# Mutating a minibinder against a sigma factor domain

The target was an RNA polymerase sigma factor 70 region 4 type 2 domain-containing protein from a Bdellovibrionales bacterium.

Target sequence, possibly a single domain: MNDEARVRSLALFFFFAALDERFAQAAAIKALRKCQQRIKRASLPDEKWPSVIVHVTNTFFNKLRQSKRRPAAISYEAGWLIPEGVDLGPWMEFQKEADLEEFLAVLWSRVLGISDEGISEGLGVTVGTVRHRLGRGLHILGAVRRGDRRR

Starting 69-residue minibinder: MTEKEILKLFKKILKEFLEQLENAGGPYFGSGSDSEDEEDFKEFMIDVLEKSLERLDKKIEKIEEEEEQ

Predicted starting complex, target first:
């Protein structure tokens, strides 16, 4: 996979994190540069790209969680990528109900297609932990979408 | 990059992902996953992608109309 394809994958990832194309484009470029720097500095083979992506994006969002510069909640009236007639309430509730680790696990696995092993390596946690977070994240999204209330 | 160039980039990105989701043969969900949750996620993503592509087309068209004036 070349750098152009990698930046497009990162843009897709950041788009679903914030549903904002301008943020996603800027974040993808920054994340790609950090991934390239990490790979070059440690002379990592191409097969390490998935785990490096997980590491860099995880660091990005933990840093963002600590700041007040989090992406704004989706605004129906703002006219971003949110089409009329699409009910994004469940996605917004999913982001609120899932913790960051569960949310990101869904994106890494289902949007980027990164294996449980690649996520585990990038985070420094066990594969079992990754599978648990992913399973909980998908369950939360499904329950919220169907209107099941969580206490 | 101009606003139009960013919109065209995301149109390409979203279209490629939509095709990937529509062509995926098997689930990547964990063992014991509720199949209802898996289908809800996939259905939600496809719907968001299709609607987002329609909106991107309208935004691009509006910009091109303004450029012709």
């Amino acid at each position: 996979m070349n750098d152009e394809a990698r930046v497009r994958s990162l843009a897709l990832f950041f788009f679903f994190a914030a549903l904002d194309e301008r943020f996603a484009q800027a974040a993808a470029i920054k994340a790609l540069r950090k991934c390239q720097q990490r790979i070059k500095r440690a002379s990592l083979p191409d097969e390490k790209w998935p785990s490096v992506i997980v590491h860099v994006t995880n660091t990005f969002f933990n840093k963002l969680r600590q700041s007040k510069r989090r992406p704004a909640a989706i605004s129906y009236e703002a006219g971003w990528l949110i089409p009329e007639g699409v009910d994004l309430g469940p996605w917004m509730e999913f982001q609120k109900e899932a913790d960051l680790e569960e949310f990101l696990a869904v994106l890494w696995s289902r949007v980027l297609g990164i294996s449980d092993e690649g996520i585990s390596e990038g985070l420094g946690v066990t594969v079992g932990t990754v599978r648990h977070r992913l399973g909980r994240g998908l369950h939360i999204l499904g329950a919220v979408r169907r209107g099941d209330r969580r206490r | 990059m101009t606003e139009k160039e960013i919109l065209k980039l995301f149109k390409k990105i979203l279209k490629e992902f939509l095709e990937q989701l529509e062509n995926a043969g098997g689930p990547y969900f964990g063992s014991g996953s509720d199949s209802e949750d898996e289908e809800d996620f996939k259905e939600f993503m496809i719907d968001v992608l299709e609607k987002s592509l329609e909106r991107l087309d309208k935004k691009i068209e509006k910009i091109e109309e303004e450029e012709e004036q």

The largely helical target site combined hydrophobic residues, including Phe15, Phe16, Trp91 and Leu141, with several arginines and a loop around Val86. All structures and changes in binding described here were computed, with none measured. Each round mutated the parent, meaning the best binder so far.

## Round 1: p.Phe44Gln

Glutamine replaced Phe44 in the binder's second helix. Its contacts were unknown, because the starting design could not be placed reliably on the target. The modelled interaction got weaker, and the parent stayed. Placement remained uncertain, so lost hydrophobic packing was only a possible explanation.

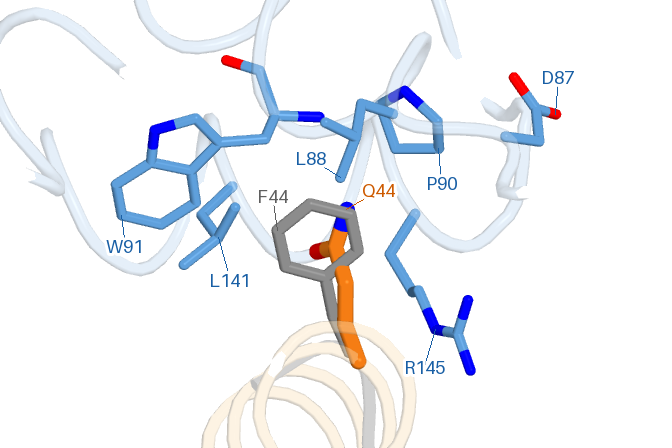
The p.Phe44Gln mutation (old side chain gray, new orange) with target Pro90, Trp91 and Leu141 (blue). Dashes in these pictures mark polar contacts in a single prediction; the description keeps to bonds found in a majority of the models.

## Round 2: p.Phe10Ile and p.Asp34Thr

Binder Phe10 in helix 1 and Asp34 in helix 2, both without known partners, became β-branched residues. The pair was expected to reduce affinity and was dropped. No dependable pose emerged to explain why.

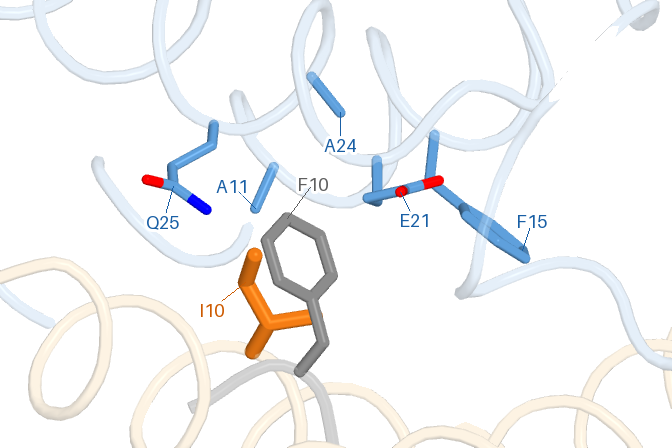
The p.Phe10Ile mutation with target Ala11, Phe15 and Ala24.

## Round 3: p.Asp47Thr

Threonine removed a negative charge from helix 2, at a position whose contacts were also unknown. Predicted affinity was essentially unchanged and the pose still unresolved, so the parent was retained.

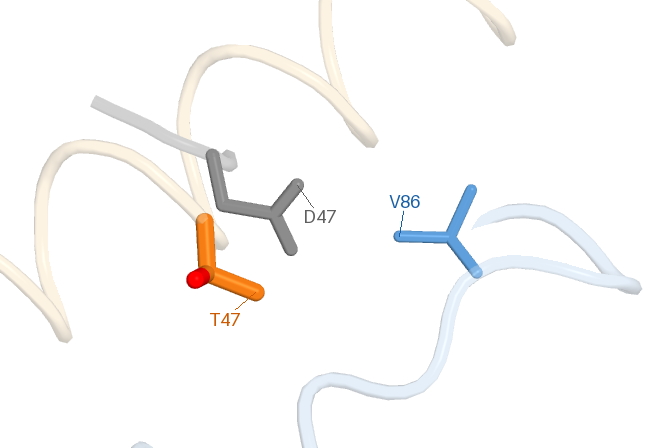
The p.Asp47Thr mutation with target Val86.

## Round 4: p.Ile13Leu

Binder Ile13 in helix 1, with no assignable contacts, became its isomer leucine. The modelled interaction got stronger, making this the parent. The binder now had a credible pose, with Leu13 against target Arg8. Leucine favors helices more than isoleucine does, and its shape may better suit arginine's aliphatic stem.

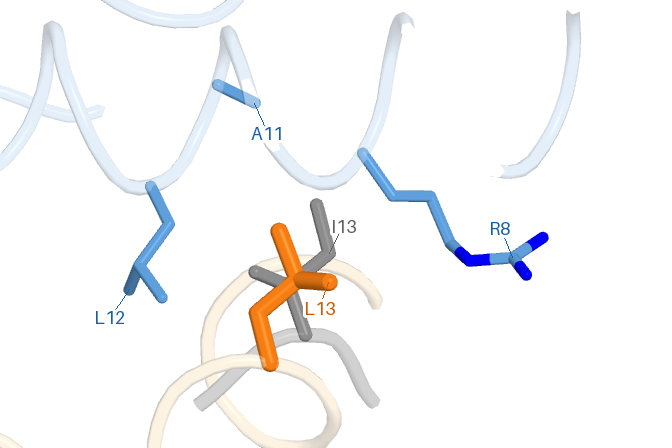
The p.Ile13Leu mutation with target Arg8, Ala11 and Leu12.

## Round 5: p.Ser33Ala and p.Glu43Asp

The binder's loop residue Ser33 grazed target Arg110, while Glu43 in helix 2 packed against and formed a salt bridge with target Arg145. Mutating both was expected to reduce affinity, and neither change was kept. Ala33 reached target Leu138, but the shorter Asp43 scarcely met Arg145. That loss, plus packing lost by binder Ile6 and Phe29, may have outweighed new polar contacts from binder Asp37.

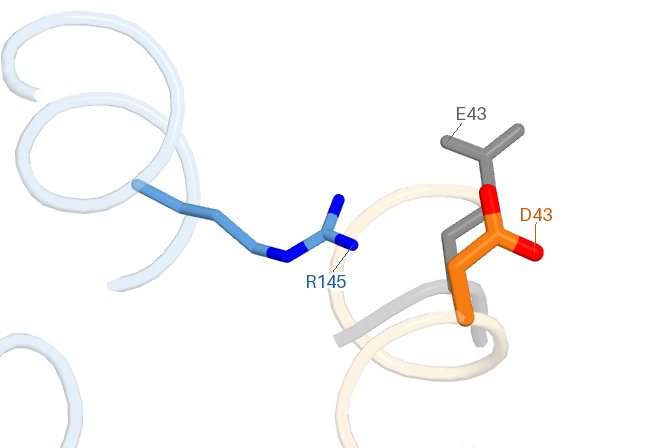
The p.Glu43Asp mutation with target Arg145.

## Round 6: p.Leu9Phe and p.Phe41Tyr

Binder Leu9 in helix 1 had no consistent partner, whereas Phe41 in helix 2 lay against target Val106, Arg110, Leu138 and Leu141. Together the mutations were expected to enhance affinity, and both were carried forward. Phe9 reached target Arg8 and Ala11. Tyr41 still met Arg110 and Leu138 and added a hydrogen bond to the Arg110 backbone. Either the new ring or the new hydroxyl could have helped.

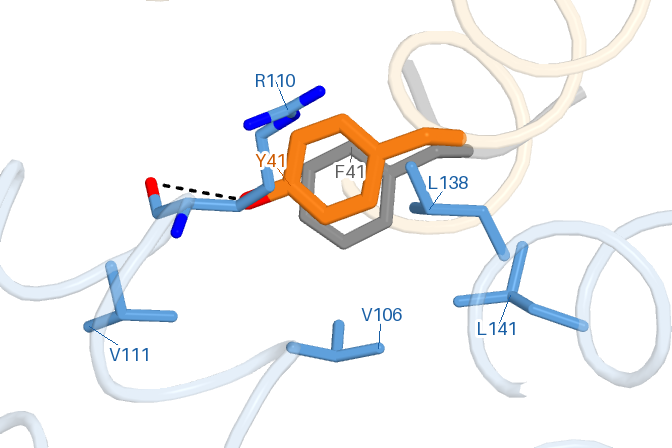
The p.Phe41Tyr mutation with target Arg110, Leu138 and Leu141.

## Round 7: p.Arg55Trp and p.Lys58Tyr

In binder helix 2, Arg55 hydrogen-bonded to the backbone of target Trp80 and touched target Ile82, while Lys58 made no lasting contact. With aromatics at both positions, the modelled interaction got much weaker, so the parent stood. The variant had no reliable pose, perhaps because rigid rings could not reproduce arginine's flexible polar reach.

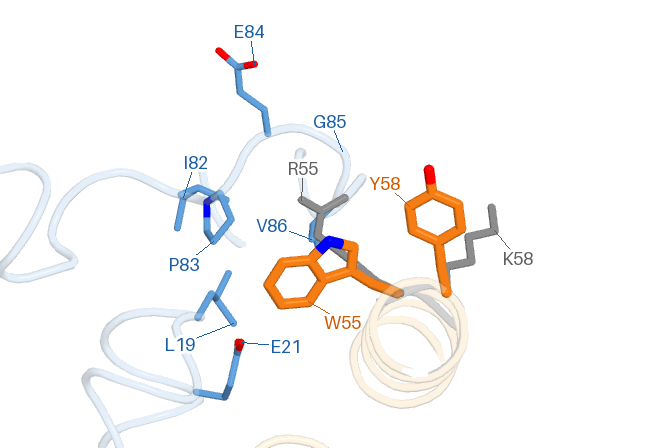
The p.Arg55Trp and p.Lys58Tyr mutations with target Leu19, Ile82 and Val86.

## Round 8: p.Ile6Glu and p.Phe9Trp

On binder helix 1, Ile6 rested against target Glu21 and Gln25, and Phe9 against target Arg8 and Ala11. These mutations were expected to reduce affinity sharply and were discarded. Trp9 kept the same partners, but Glu6 only brushed Gln25, and binder Glu3 lost its salt bridge to target Arg22. Repulsion between Glu6 and Glu21 was plausible, though not isolated from tryptophan's extra bulk.

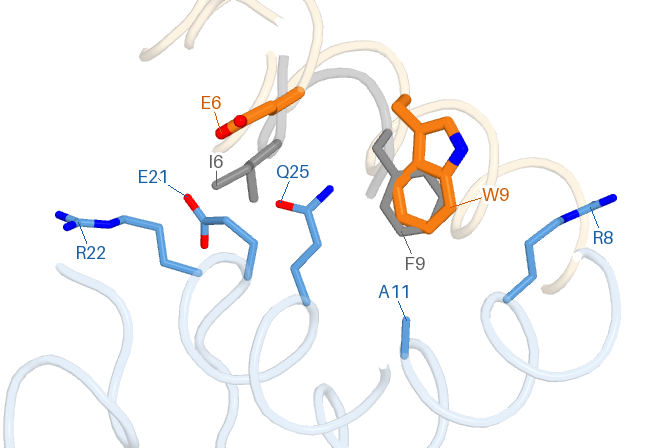
The p.Ile6Glu and p.Phe9Trp mutations with target Arg8, Ala11, Glu21 and Gln25.

## Round 9: p.Glu38Phe and p.Tyr41Trp

Both of these helix 2 positions engaged target Arg110, Glu38 through a salt bridge and Tyr41 through packing and a backbone hydrogen bond. The modelled interaction became far weaker, leaving the parent in place. No trustworthy pose remained. Removing both carboxylate and hydroxyl probably undid the hold on Arg110.

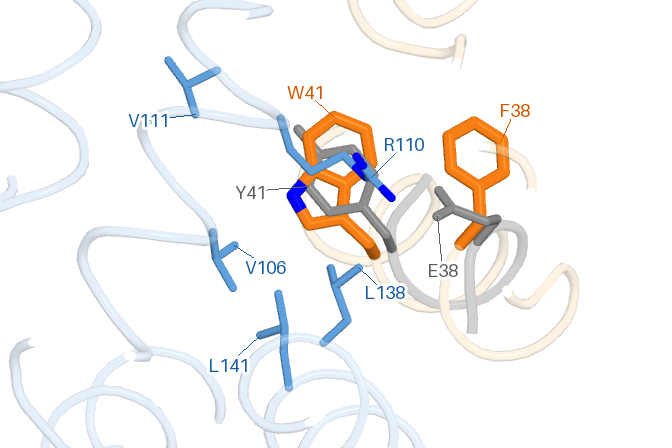
The p.Glu38Phe and p.Tyr41Trp mutations with target Arg110 and Leu138.

## Round 10: p.Leu13Glu and p.Glu43Asp

Binder Leu13 touched target Arg8, and binder Glu43 paired with target Arg145. A large reduction in affinity was predicted, and the variant, which could not be placed reliably, was set aside. Glutamate may have been a poor substitute for leucine's nonpolar packing, even beside an arginine, although Asp43 could also have contributed.

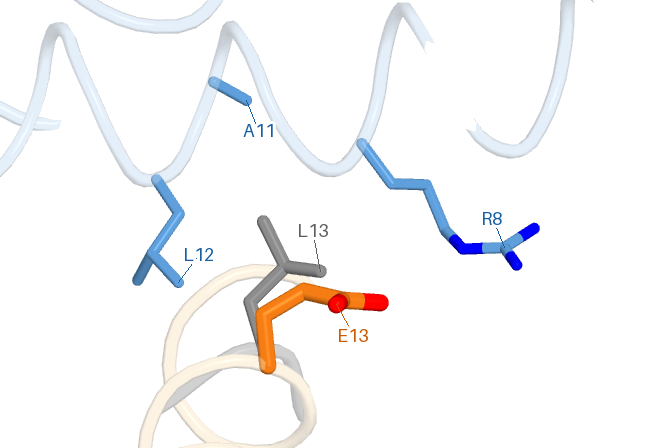
The p.Leu13Glu mutation with target Arg8, Ala11 and Leu12.

## Round 11: p.Met1Lys and p.Lys51Phe

The binder's terminal Met1 skimmed target Gln25, and Lys51 in helix 2 hydrogen-bonded to the backbone of target Asp87. The modelled interaction weakened, so the parent continued. Lys1 still skimmed Gln25, and Phe51 met target Val86 and Leu88. That packing may not have repaid the lost hydrogen bond and binder Glu3's lost salt bridge.

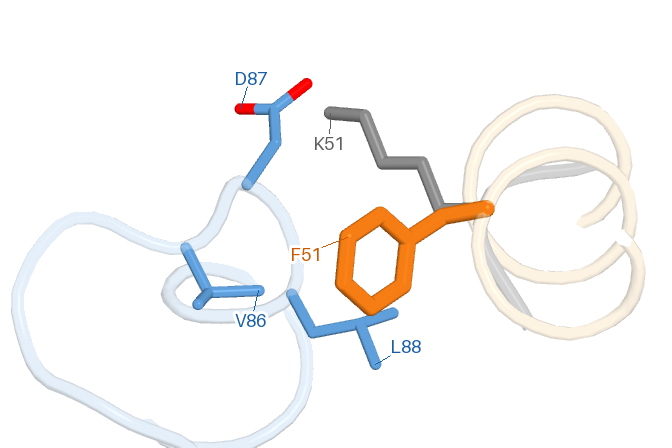
The p.Lys51Phe mutation with target Val86, Asp87 and Leu88.

## Round 12: p.Leu49Thr and p.Glu68Ala

In binder helix 2, Leu49 leaned on target Phe16, while Glu68 had no regular partner. The pair was expected to enhance affinity and entered the parent. Thr49 hardly reached Phe16, and Ala68 made no stable contact. Binder Lys58 gained packing against target Val86, while binder Glu43 lost its salt bridge. These contacts did not readily explain the gain.

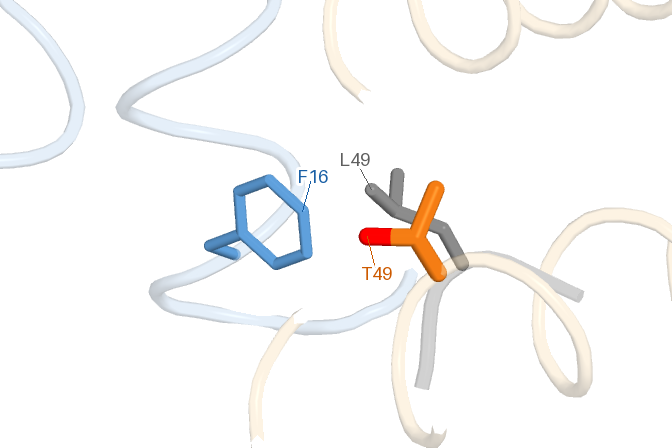
The p.Leu49Thr mutation with target Phe16.

## Round 13: p.Phe9Asp and p.Asp40Ser

Binder Phe9 covered target Arg8 and Ala11, while Asp40 in helix 2 touched target Gly142 and formed salt bridges with target Arg145 and Arg146. The modelled interaction got much weaker, and both mutations were dropped. Asp9 disengaged, and Ser40 offered just a hydrogen bond to Arg146. Lost ring packing, lost charge pairing or both were likely responsible.

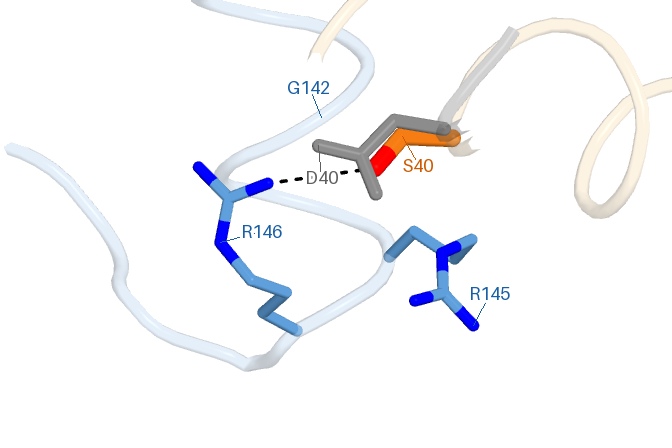
The p.Asp40Ser mutation with target Gly142, Arg145 and Arg146.

## Round 14: p.Val48Ser and p.Arg55Leu

Binder Val48 in helix 2 sat against target Phe16 and Trp91. Binder Arg55 now touched target Val86 and hydrogen-bonded to the backbone of target Leu19. Predicted affinity fell steeply, and the parent remained. The variant lacked a dependable pose, possibly because serine suited the aromatic patch poorly and leucine's side chain could not donate a hydrogen bond.

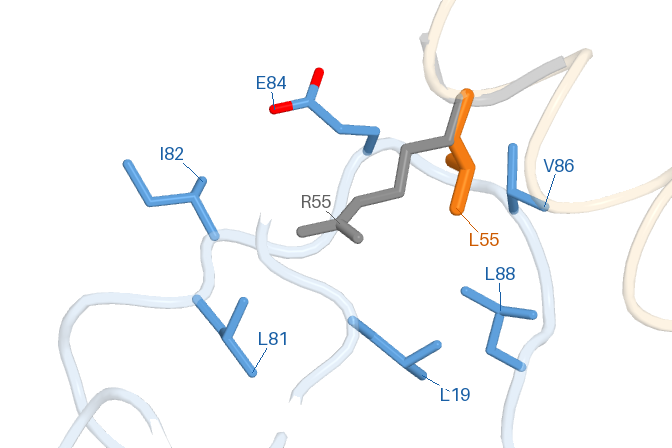
The p.Arg55Leu mutation, laid onto the parent's pose, with target Leu19 and Val86.

## Round 15: p.Ser52Gly and p.Glu54Leu

Along binder helix 2, Ser52 met target Phe15 and Glu54 met target Val86. The replacements were expected to reduce affinity and were not adopted. Gly52 lost steady contact, and Leu54 only grazed Val86. Glycine may also have loosened the helix.

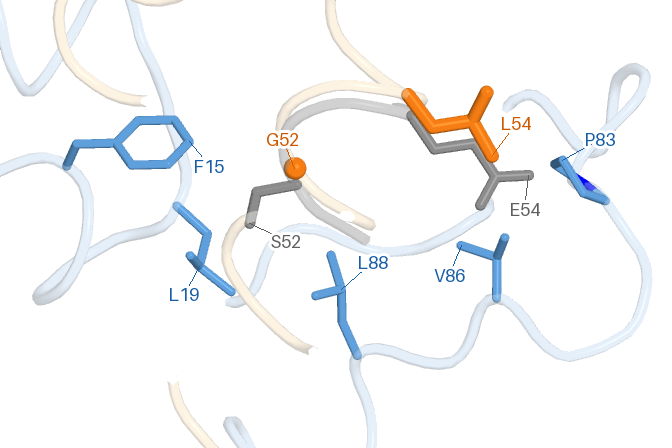
The p.Ser52Gly and p.Glu54Leu mutations with target Phe15 and Val86.

## Round 16: p.Ile6Phe and p.Asp40Pro

Binder Ile6 contacted target Glu21 and Gln25, and binder Asp40 bridged target Arg145 and Arg146. The modelled interaction became far weaker, and the parent was kept. No reliable pose was found. Proline removed the charge and probably distorted helix 2, but its effect could not be separated from phenylalanine's.

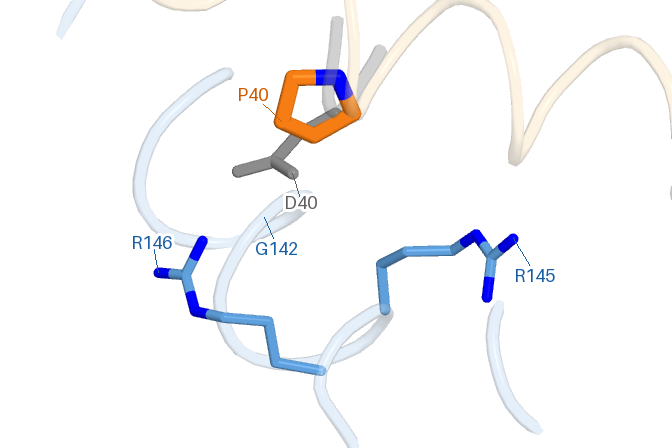
The p.Asp40Pro mutation with target Gly142, Arg145 and Arg146.

## The resulting design

The best design came from round 12 and carried p.Leu9Phe, p.Ile13Leu, p.Phe41Tyr, p.Leu49Thr and p.Glu68Ala. Its interface was confidently modelled, and its predicted binding was far stronger than at the start.

Final sequence: MTEKEILKFFKKLLKEFLEQLENAGGPYFGSGSDSEDEEDYKEFMIDVTEKSLERLDKKIEKIEEEEAQ

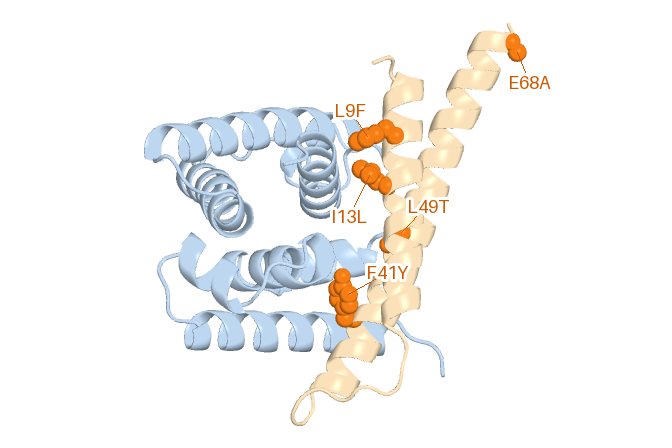
The final complex, with the target pale blue, the binder pale orange and the mutated side chains as orange spheres.

## What this target wants from a binder

The predictions favored a hydrophobic face spanning both binder helices. Phe10, Leu14, Phe17, Phe44, Met45 and Val48 covered the region around target Phe15, Phe16 and Trp91, while binder Phe9 and Leu13 offered nonpolar surface to target Arg8.

Around that core, they favored acidic binder residues at 38 and 40, facing target Arg110, Arg145 and Arg146. They also favored hydrogen-bond donors able to reach the target's backbone: tyrosine at 41, lysine at 51 and arginine at 55.

Changes to avoid included acids at binder positions 6, 9 and 13, polar residues at 44 and 48, hydrophobic replacements for those donors, and glycine or proline within helix 2. Most were tested in pairs, so these individual preferences remain inferences.